Mutations in a minibinder against the regulator LeuO

The target is the HTH-type transcriptional regulator LeuO from Pseudomonadota, and the binder is a minibinder of 63 residues.

Target sequence: MHNIDIESVDLNLLRVFVALIEEGGASRAALRLGVTQPAVSAALARLREIYADPLFERTGRGLRPTVRANELAPLIGEALNRCRQALALSVAGKDIKGRTITVGLSDDAEIALGQGLLALVDKHLDGLRILFRQTHSGLVQDMLMRHQVDIAVSAGGLSSP

Starting binder, the first reference: DIIEKLAKAIFKYPSSVSKDKDVLEVLANKPFNLYLKEKEDGKIKIRKYRFDPETGKFIPERQ

Here is the predicted structure of the unmutated complex.
Amino acid sequence: MHNIDIESVDLNLLRVFVALIEEGGASRAALRLGVTQPAVSAALARLREIYADPLFERTGRGLRPTVRANELAPLIGEALNRCRQALALSVAGKDIKGRTITVGLSDDAEIALGQGLLALVDKHLDGLRILFRQTHSGLVQDMLMRHQVDIAVSAGGLSSP
Amino acid sequence: DIIEKLAKAIFKYPSSVSKDKDVLEVLANKPFNLYLKEKEDGKIKIRKYRFDPETGKFIPERQ
């Protein structure tokens, strides 16, 4: 059964925790998250209540995680990674078997390359699942940046740059 | 990373891209570009690779 009632916790606190771990300072974490430094400090105060631990301690150069924070880091990082996978409509998995990669293909690229790509994966990347998603040169950058596809092949060199 | 391995496999095995005559004919009529996300200087950038029908490989496009 459980732990803290997840519905009573603002899950954005977990994004703040990871930013503090990776940046090592409240100012850099605030910049990365697009929020104010007081907002980061408030989130950290909330996290300290939740985990009953300081989580981060001041040093002369920023913030240092406590032993407890270091124990939490892989768990919280994995939770956020699973959220990213869900938003990308991917199957959760940590090894190559059962991993899903979404490949963006234009219609003509799918015809030309789709079977060859599947054969390549079967031969060299056993256990990897490939999902194809339609794209074109006008969408490919947005789709990559929004994690809608992981890799893309599209026609478009002759008619535009 | 698994995305990087897939991209490297495409670059290493051009015969799997250009093996069929029908595929070569389609590729000769329209050049294809391969797009990858790469992290550089803390930023995510998109790298573009064009298909070279003479070699059957995706090669980096100079910017």

Every structure and every effect on binding described here is computed, not measured in a laboratory.

Would leucine 6 to isoleucine, together with lysine 37 to methionine, likely compromise the hold of the binder on the target?

Yes, the pair likely compromises it, and the reference stays as it is. Leu6, on the binder's first helix, only grazes a greasy patch of the target that includes Ile101, Leu117, Leu125 and Ile151. Lys37, on the first strand, does more: its side chain hydrogen-bonds to the backbone of the target's Leu144 and to His147, and it also rests against Leu144. With both mutations the model no longer settles on a reliable placement, so the new contacts can't be read. Methionine has no charge and can't replace those hydrogen bonds, which may be part of the reason, but this design can't separate the two mutations.

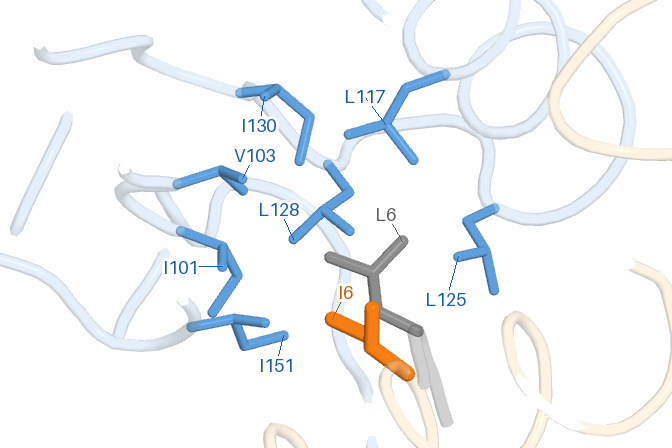
Close-up of leucine 6 to isoleucine, with the old side chain in gray, the new one in orange and target residues in blue, among them Ile101, Leu117, Leu125 and Ile151. Only one of the repeated predictions is pictured each time, with dashes for its possible hydrogen bonds; the text counts only contacts that most of the models share.

Is binding to the target preserved, improved, or reduced following valine 17 to alanine?

Preserved, by prediction, so the reference doesn't change. Val17 lies in the loop after the first helix and packs against the target's Leu113. Alanine is smaller and loses that contact. Meanwhile the binder's Tyr13 now packs on Leu113 and Gly116, which may make up for the loss.

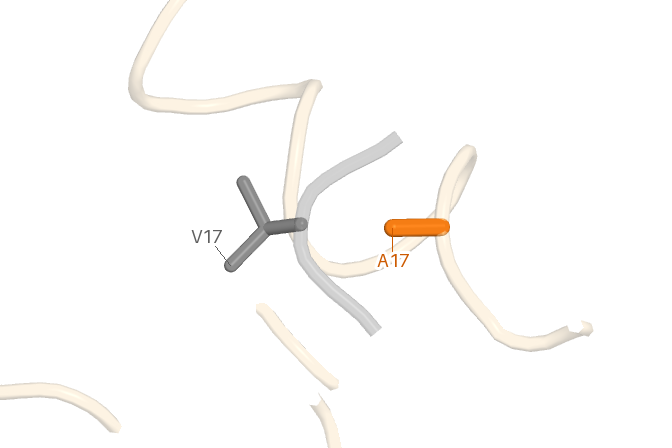
Close-up of valine 17 to alanine, with the old binder laid onto the new pose; no target residue is close enough to be drawn.

Hey, isoleucine 10 to valine plus valine 26 to threonine: good idea or bad idea for binding?

Neither, really. Predicted binding holds steady and the reference is kept. Residue 10 is on the first helix, where isoleucine packs on the target's Leu117, and valine still does. Residue 26 is on the second helix, where valine only brushes Asp108 and Ala112; threonine keeps just the light touch on Ala112. Valine is nonpolar like isoleucine and only a little smaller, which probably explains why the Leu117 contact survives.

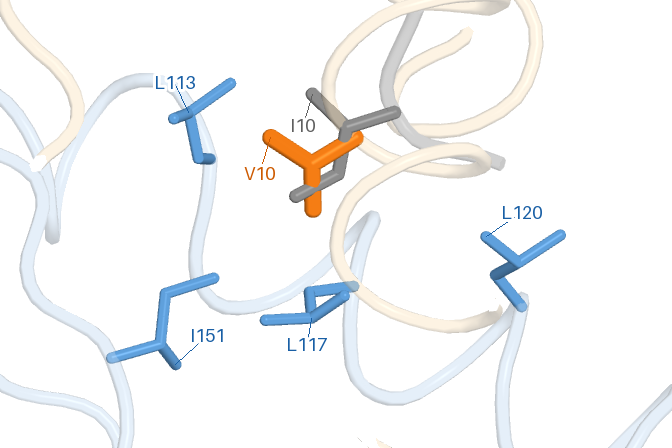
Close-up of isoleucine 10 to valine, with the target's Leu113, Leu117, Leu120 and Ile151.

Is the binding of the binder to the target lower or higher after asparagine 33 to glutamine, leucine 34 to tyrosine and lysine 37 to arginine?

Lower, the model predicts, and the reference stands. All three residues are on the first strand. In the reference, Asn33 pairs backbone to backbone with the target's Ser154, Leu34 packs on Ile151, and Lys37 makes its hydrogen bonds at Leu144 and His147. The changed binder has no dependable predicted placement, so the fate of each contact is unknown. Tyrosine is bulkier and more polar than leucine, which may suit the spot by Ile151 poorly, but nothing here isolates one mutation from the others.

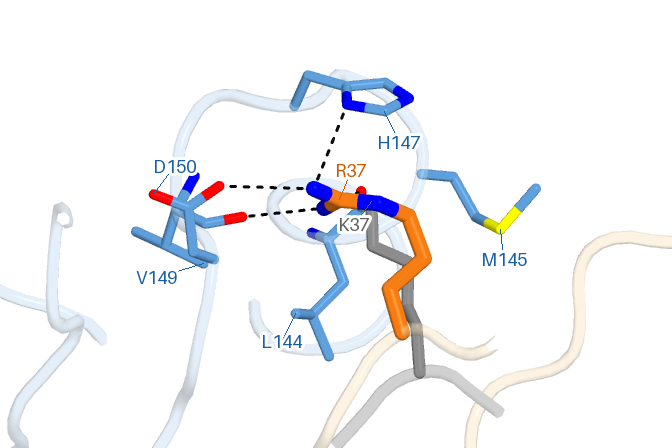
Close-up of lysine 37 to arginine, with the target's Leu144, Met145, His147, Val149 and Asp150.

How would binding to the target shift if the binder took on lysine 30 to methionine and phenylalanine 58 to valine?

It would likely weaken, so the reference remains. Lys30, at the end of the second helix, forms a salt bridge with the target's Asp108 and packs on Ala155. Phe58, on the third strand, has no steady contact with the target. Once both are changed, the prediction gives no trustworthy pose. Methionine carries no charge to pair with Asp108, a plausible cause, though the change at 58 can't be ruled out.

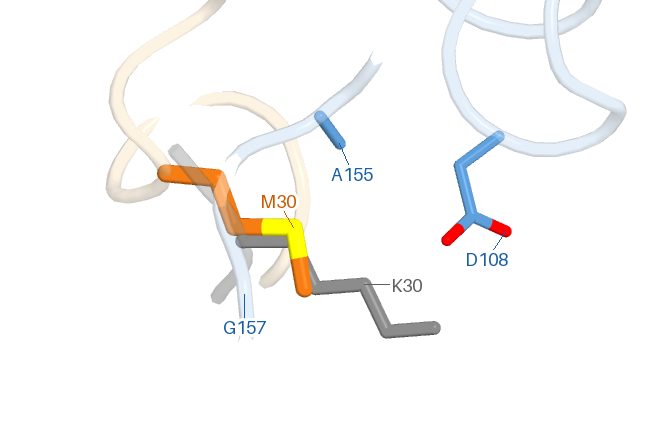
Close-up of lysine 30 to methionine, with the target's Asp108, Ala155 and Gly157.

Would lysine 37 to methionine, this time alone, likely compromise the hold of the binder on the target?

Yes, it likely does, and the reference is unchanged. This is one of the two mutations from the first design, now tested by itself. Lys37 again gives up its hydrogen bonds to the Leu144 backbone and to His147, and again the binder's placement can't be trusted. Methionine can offer a greasy surface but no hydrogen bond from its side chain, and that is probably what hurts.

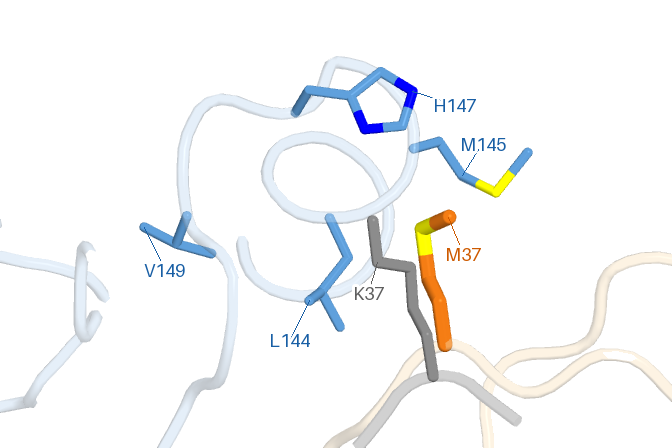
Close-up of lysine 37 to methionine, with the target's Leu144, Met145, His147 and Val149.

Is binding to the target preserved, improved, or reduced following phenylalanine 32 to isoleucine and asparagine 33 to serine?

Improved, according to the prediction, and this design becomes the new reference. Both residues are on the first strand. Phe32 spreads over Asp108, Ala109, Ala112, Val153 and Ala155 of the target, while Ile32 keeps only Ala109 and Ala155. Ser33 keeps the backbone pairing with Ser154, as expected of a bond that doesn't use the side chain. Elsewhere, the binder's Leu6 now packs on Ile101 and Ile151, and the backbone of Ser18 bonds with that of Ala112, while Leu27 lets go of Leu113. The smaller isoleucine may let the rest of the binder settle closer, but the two mutations come together and share the credit.

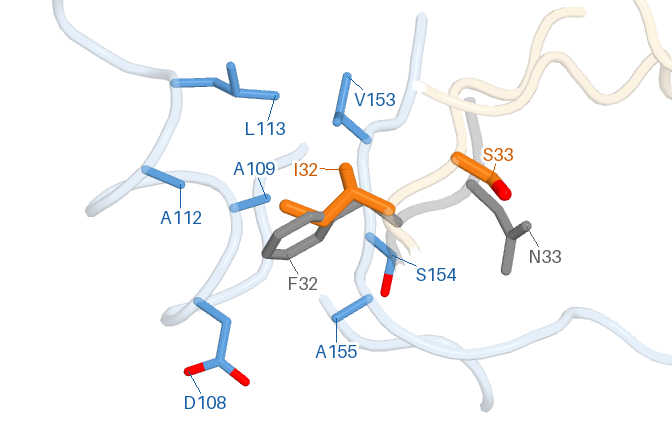
Close-up of phenylalanine 32 to isoleucine and asparagine 33 to serine, with target residues including Asp108, Ala109, Ala112, Ser154 and Ala155.

Hey, phenylalanine 51 to tyrosine: good idea or bad idea for binding?

Bad idea; predicted binding drops, and the reference is retained. Phe51, on the second strand, packs on the target's Leu113, and tyrosine has no steady contact there. The binder's Leu6 also loses Ile101 and Ile151, and Ser18 loses its backbone bond with Ala112. New contacts from Lys5 to Leu125 and from Val17 to Gly116 don't make up for this. Tyrosine's added polar hydroxyl may sit badly near a greasy leucine.

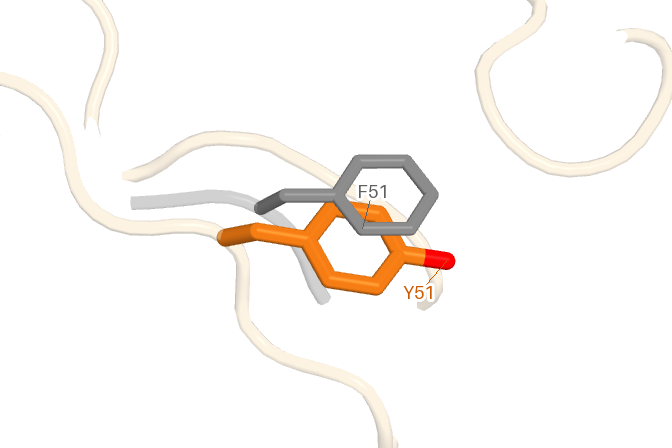
Close-up of phenylalanine 51 to tyrosine, with the old binder laid onto the new pose; no target residue is close enough to be drawn.

Is the binding of the binder to the target lower or higher after phenylalanine 11 to methionine?

Higher, by prediction, and the design carrying it is the new reference. Residue 11 is on the first helix, yet neither phenylalanine nor methionine has a steady contact with the target. The changes are at other binder positions: Ile3 gains Ile101, Ala9 gains Leu120 and Ser18 packs on Ala112, while Val26 loses Asp108 and Phe51 loses Leu113. Any benefit is therefore indirect, and the contacts don't show how it arises. They do show that the contact between Phe51 and Leu113 isn't essential to a better prediction.

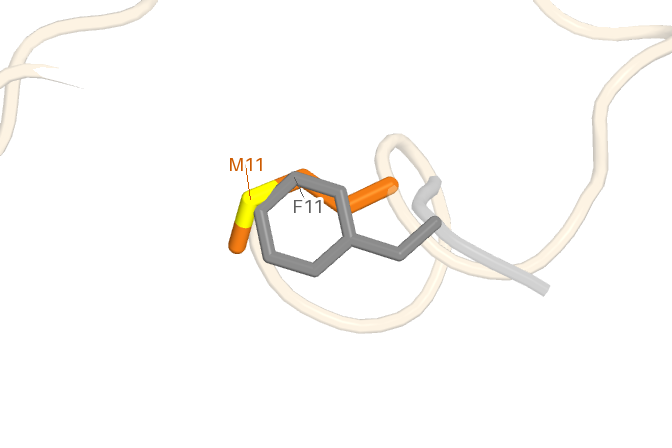
Close-up of phenylalanine 11 to methionine; no target residue is close enough to be drawn.

How would binding to the target shift if this newer reference took on lysine 37 to methionine?

It would likely weaken here too, so the reference holds its place. This time the pose can be read. Lys37 packs on the target's Leu144 and Met145 and hydrogen-bonds to the Leu144 backbone and to His147. Met37 keeps the packing on both residues and loses both hydrogen bonds. With the greasy contacts intact, the missing polar ones are the likeliest reason for the weaker prediction.

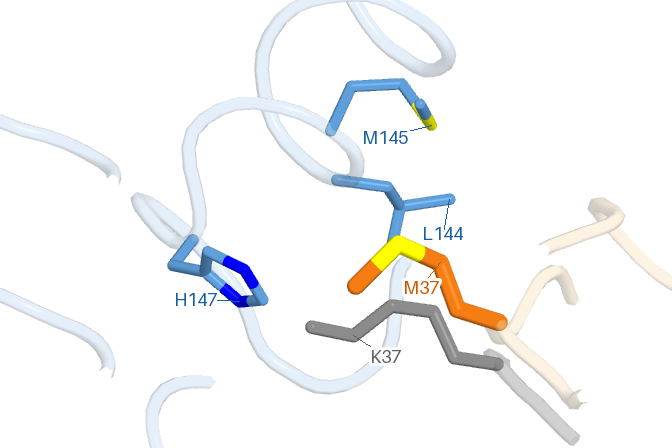
Close-up of lysine 37 to methionine in the newer reference, with the target's Leu144, Met145 and His147.

Would alanine 7 to lysine with alanine 9 to leucine likely compromise the hold of the binder on the target?

Yes, likely so, and the reference is kept. Both residues are on the first helix. Ala7 just brushes the target's Ile151, and Lys7 loses even that. Ala9 packs on Leu120, and the larger Leu9 reaches His124 and Leu125 as well. Nearby, Ile3 loses Ile151, Ser18 loses Ala112 and Ile32 loses Val153, although Val26 gains Asp108 and Leu36 gains Ile151. A long, charged lysine may fit poorly beside a greasy isoleucine, but the pair leaves that open.

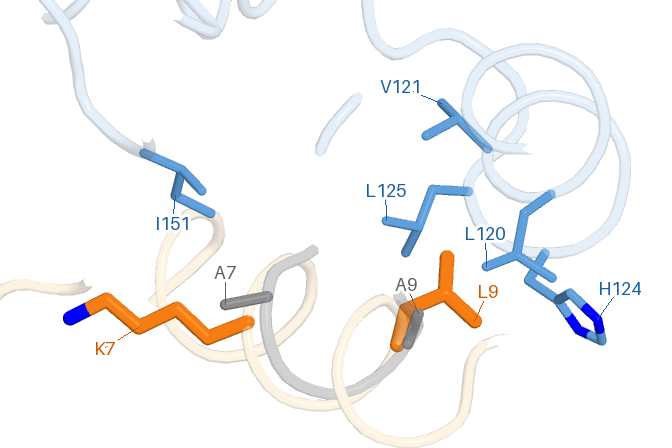
Close-up of alanine 7 to lysine and alanine 9 to leucine, with the target's Leu120, Val121, His124, Leu125 and Ile151.

Is binding to the target preserved, improved, or reduced following valine 23 to methionine, proline 31 to arginine and lysine 57 to arginine?

Improved, the model expects, and this design takes over as the reference. On the second helix, Met23 packs on the target's Ala112 just as Val23 does. In the loop before the first strand, Arg31 keeps the backbone bond with Gly156 that Pro31 makes. Residue 57, on the third strand, has no steady contact before or after. The visible differences lie elsewhere: Tyr13 trades His124 for Leu113 and Gly116, Leu27 regains Leu113, and Ser18 lets go of Ala112. The contacts don't reveal which of the three mutations matters.

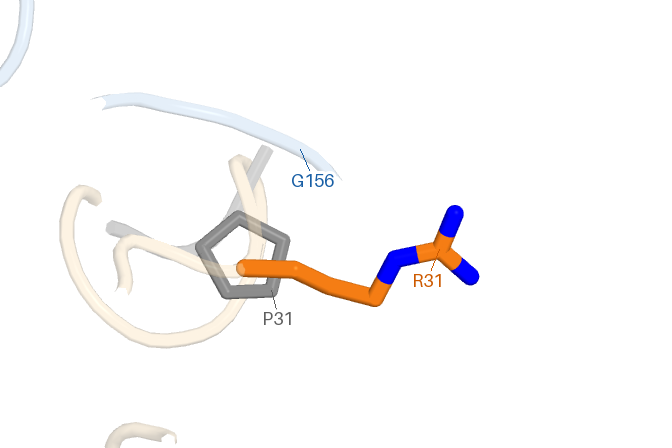
Close-up of proline 31 to arginine, with the target's Gly156.

Hey, proline 60 to alanine: good idea or bad idea for binding?

Neither, really; the prediction barely moves and the reference stays. Residue 60 is on the third strand, and neither side chain has a steady contact with the target. A change away from the interface probably has little to disturb.

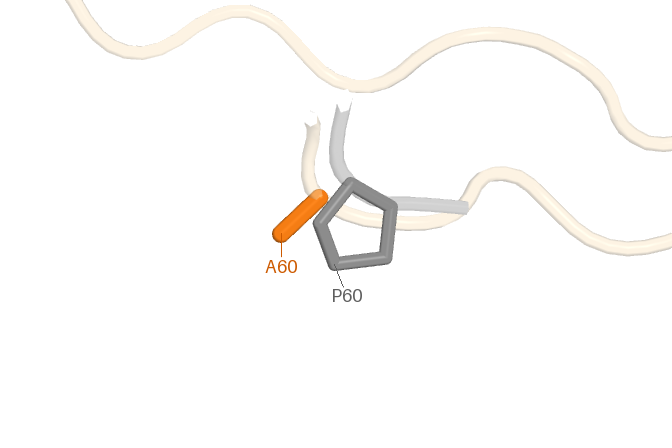
Close-up of proline 60 to alanine; no target residue is close enough to be drawn.

Is the binding of the binder to the target lower or higher after alanine 9 to leucine and lysine 12 to alanine?

Neither; it is predicted to be essentially the same, and the reference is unchanged. On the first helix, Leu9 adds His124 and Leu125 to the contact that Ala9 already has with Leu120. Residue 12, on the same helix, has no steady contact either way. The larger leucine covers more of the target, yet the prediction doesn't improve, and the contacts don't say why.

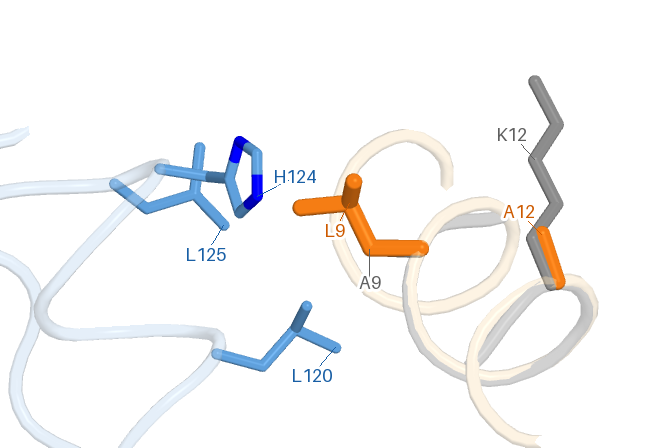
Close-up of alanine 9 to leucine and lysine 12 to alanine, with the target's Leu120, His124 and Leu125.

How would binding to the target shift if the binder took on valine 26 to phenylalanine?

It would probably not shift, so the reference remains. Val26, on the second helix, packs on the target's Ala112. The larger phenylalanine keeps that contact and also packs on Asp108. An aromatic ring gains little from lying beside a charged aspartate, which may be why the extra contact brings no predicted benefit.

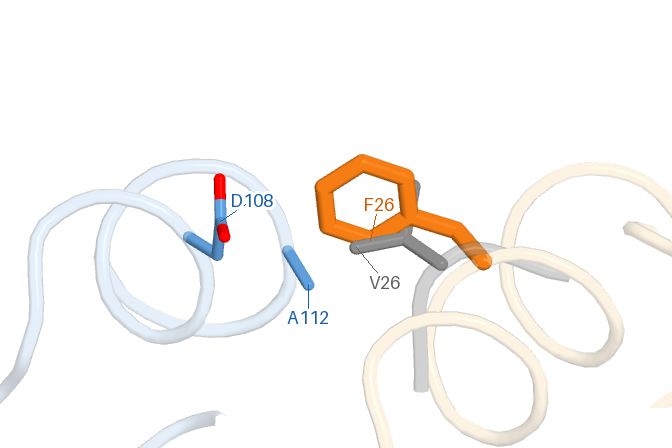
Close-up of valine 26 to phenylalanine, with the target's Asp108 and Ala112.

Would leucine 6 to valine, isoleucine 10 to alanine and methionine 23 to glutamate together likely compromise the hold of the binder on the target?

Yes, and by a wide margin in the prediction; the reference stands. On the first helix, Leu6 packs on the target's Ile101, Leu125, Ile130 and Ile151, and Val6 keeps only Ile101 and Ile151. Ile10 packs on Leu117 and Ile151, while Ala10 barely meets Leu117. On the second helix, Glu23 merely grazes Ala112, where Met23 packs firmly. The binder's Ile3 and Ala9 also lose Ile101 and Leu120, and new contacts from Val17 and Phe58 don't compensate. Less greasy surface is a likely cause, though the three shares can't be told apart.

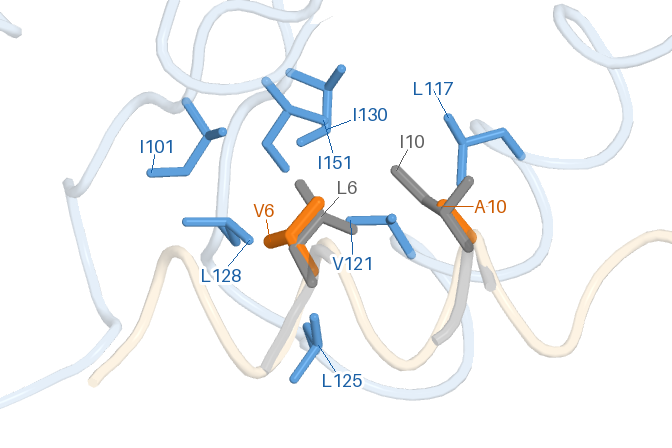
Close-up of leucine 6 to valine and isoleucine 10 to alanine, with target residues including Ile101, Leu117, Leu125, Ile130 and Ile151.

Is binding to the target preserved, improved, or reduced following alanine 7 to lysine and serine 18 to alanine?

Reduced, and strongly so by prediction, which leaves the reference in place. Residue 7 lightly touches the target's Ile151 both before and after, and residue 18, in the loop after the first helix, has no steady contact in either form. What disappears is the packing of the binder's Leu34 on Ile151 and Val153. Lysine's charge and length close to Ile151 may disturb that greasy spot, but the serine change comes with it.

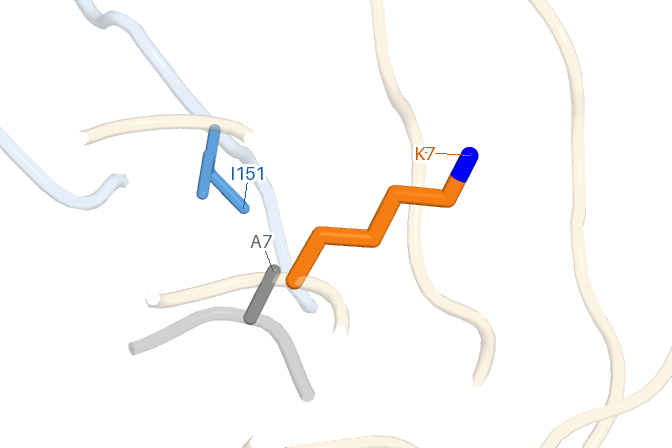
Close-up of alanine 7 to lysine, with the target's Ile151.

Hey, isoleucine 3 to valine plus alanine 7 to lysine: good idea or bad idea for binding?

Bad idea; predicted binding falls a long way, and the reference is kept. Ile3, near the start of the first helix, packs on the target's Ile101, Asp150 and Ile151, while the smaller Val3 holds only Ile151. Lys7 touches Ile151 as lightly as Ala7 does. Leu34 again loses Ile151 and Val153, and Lys37 loses Met145. Lysine near Ile151 is again a suspect, and the shorter side chain at position 3 may add to the harm.

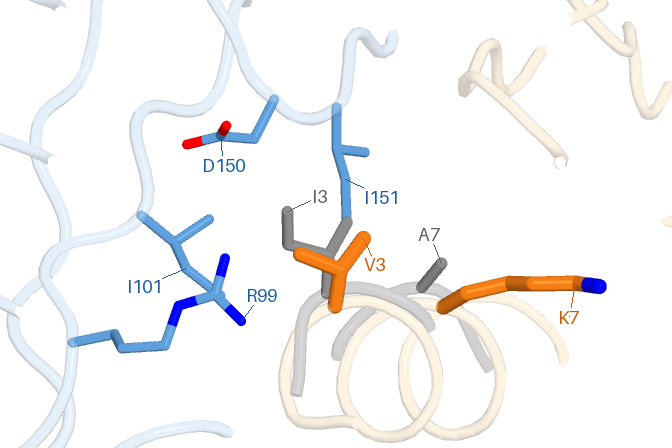
Close-up of isoleucine 3 to valine and alanine 7 to lysine, with the target's Arg99, Ile101, Asp150 and Ile151.

Is the binding of the binder to the target lower or higher after alanine 9 to leucine, proline 14 to valine and valine 17 to lysine?

Neither; the prediction is about level, and the reference stays. Leu9 again adds His124 and Leu125 to Leu120. Val14, at the end of the first helix, packs on Leu113, which Pro14 hardly meets, and Lys17 in the loop makes only faint contact with Ala112 and Leu113. In exchange, Leu27 loses Ala112 and Leu113, and Ile32 loses Ser154. Gains and losses may simply cancel.

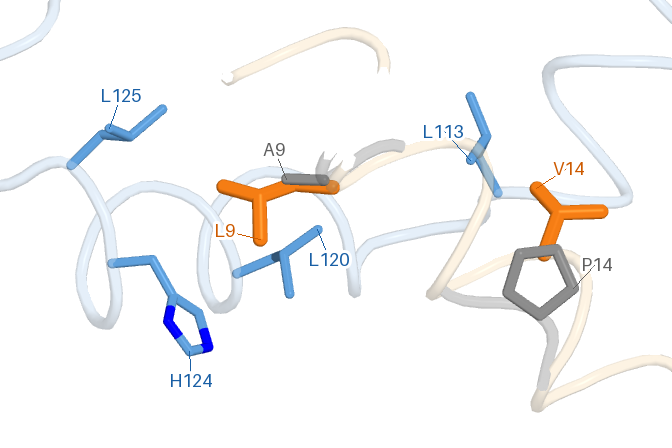
Close-up of alanine 9 to leucine and proline 14 to valine, with the target's Leu113, Leu120, His124 and Leu125.

Which design leads after all this? It is the one with methionine 11, methionine 23, arginine 31, isoleucine 32, serine 33 and arginine 57, and it is predicted to bind far better than the starting binder.

Final binder: DIIEKLAKAIMKYPSSVSKDKDMLEVLANKRISLYLKEKEDGKIKIRKYRFDPETGRFIPERQ

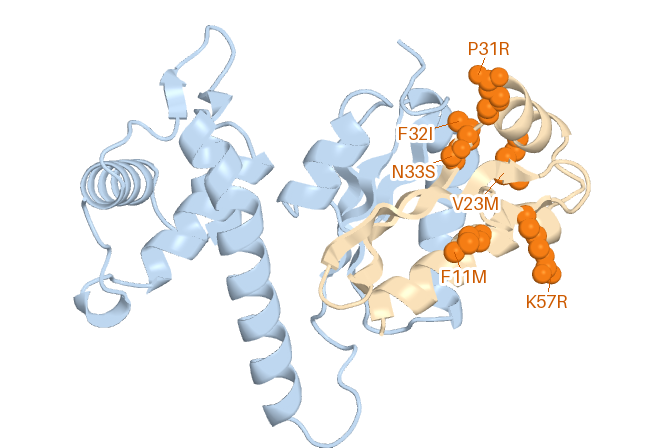
The whole final complex, with the target in pale blue, the binder in pale orange and the side chains that differ from the start as orange spheres.

What does this target want from a binder?

The predictions favor a greasy first helix, with Ile2, Ile3, Leu6 and Ile10 set against Ile101, Leu117, Leu125, Ile130 and Ile151 of the target. Valine at position 10 appears tolerable, while the cuts to valine at 3 or 6 and to alanine at 10 occur only in much weaker combinations. Position 7 seems to want a small residue: lysine there is in three weaker designs, though never alone. Position 9 accepts alanine or leucine, and the extra contacts of leucine bring no predicted gain.

On the first strand, the clearest lesson is to keep Lys37, whose hydrogen bonds at Leu144 and His147 methionine can't replace. Isoleucine at 32 and serine at 33 do well together, and the backbone bonds to Ala152, Ser154 and Gly156 are worth preserving. On the second helix, position 23 suits a nonpolar side chain against Ala112, with glutamate a doubtful choice, and a positive charge at 30 makes sense facing Asp108. Position 26 is forgiving.

What the predictions advise against is removing polar partners at 37, placing charge near Ile151, and judging a mutation by how many target residues it touches.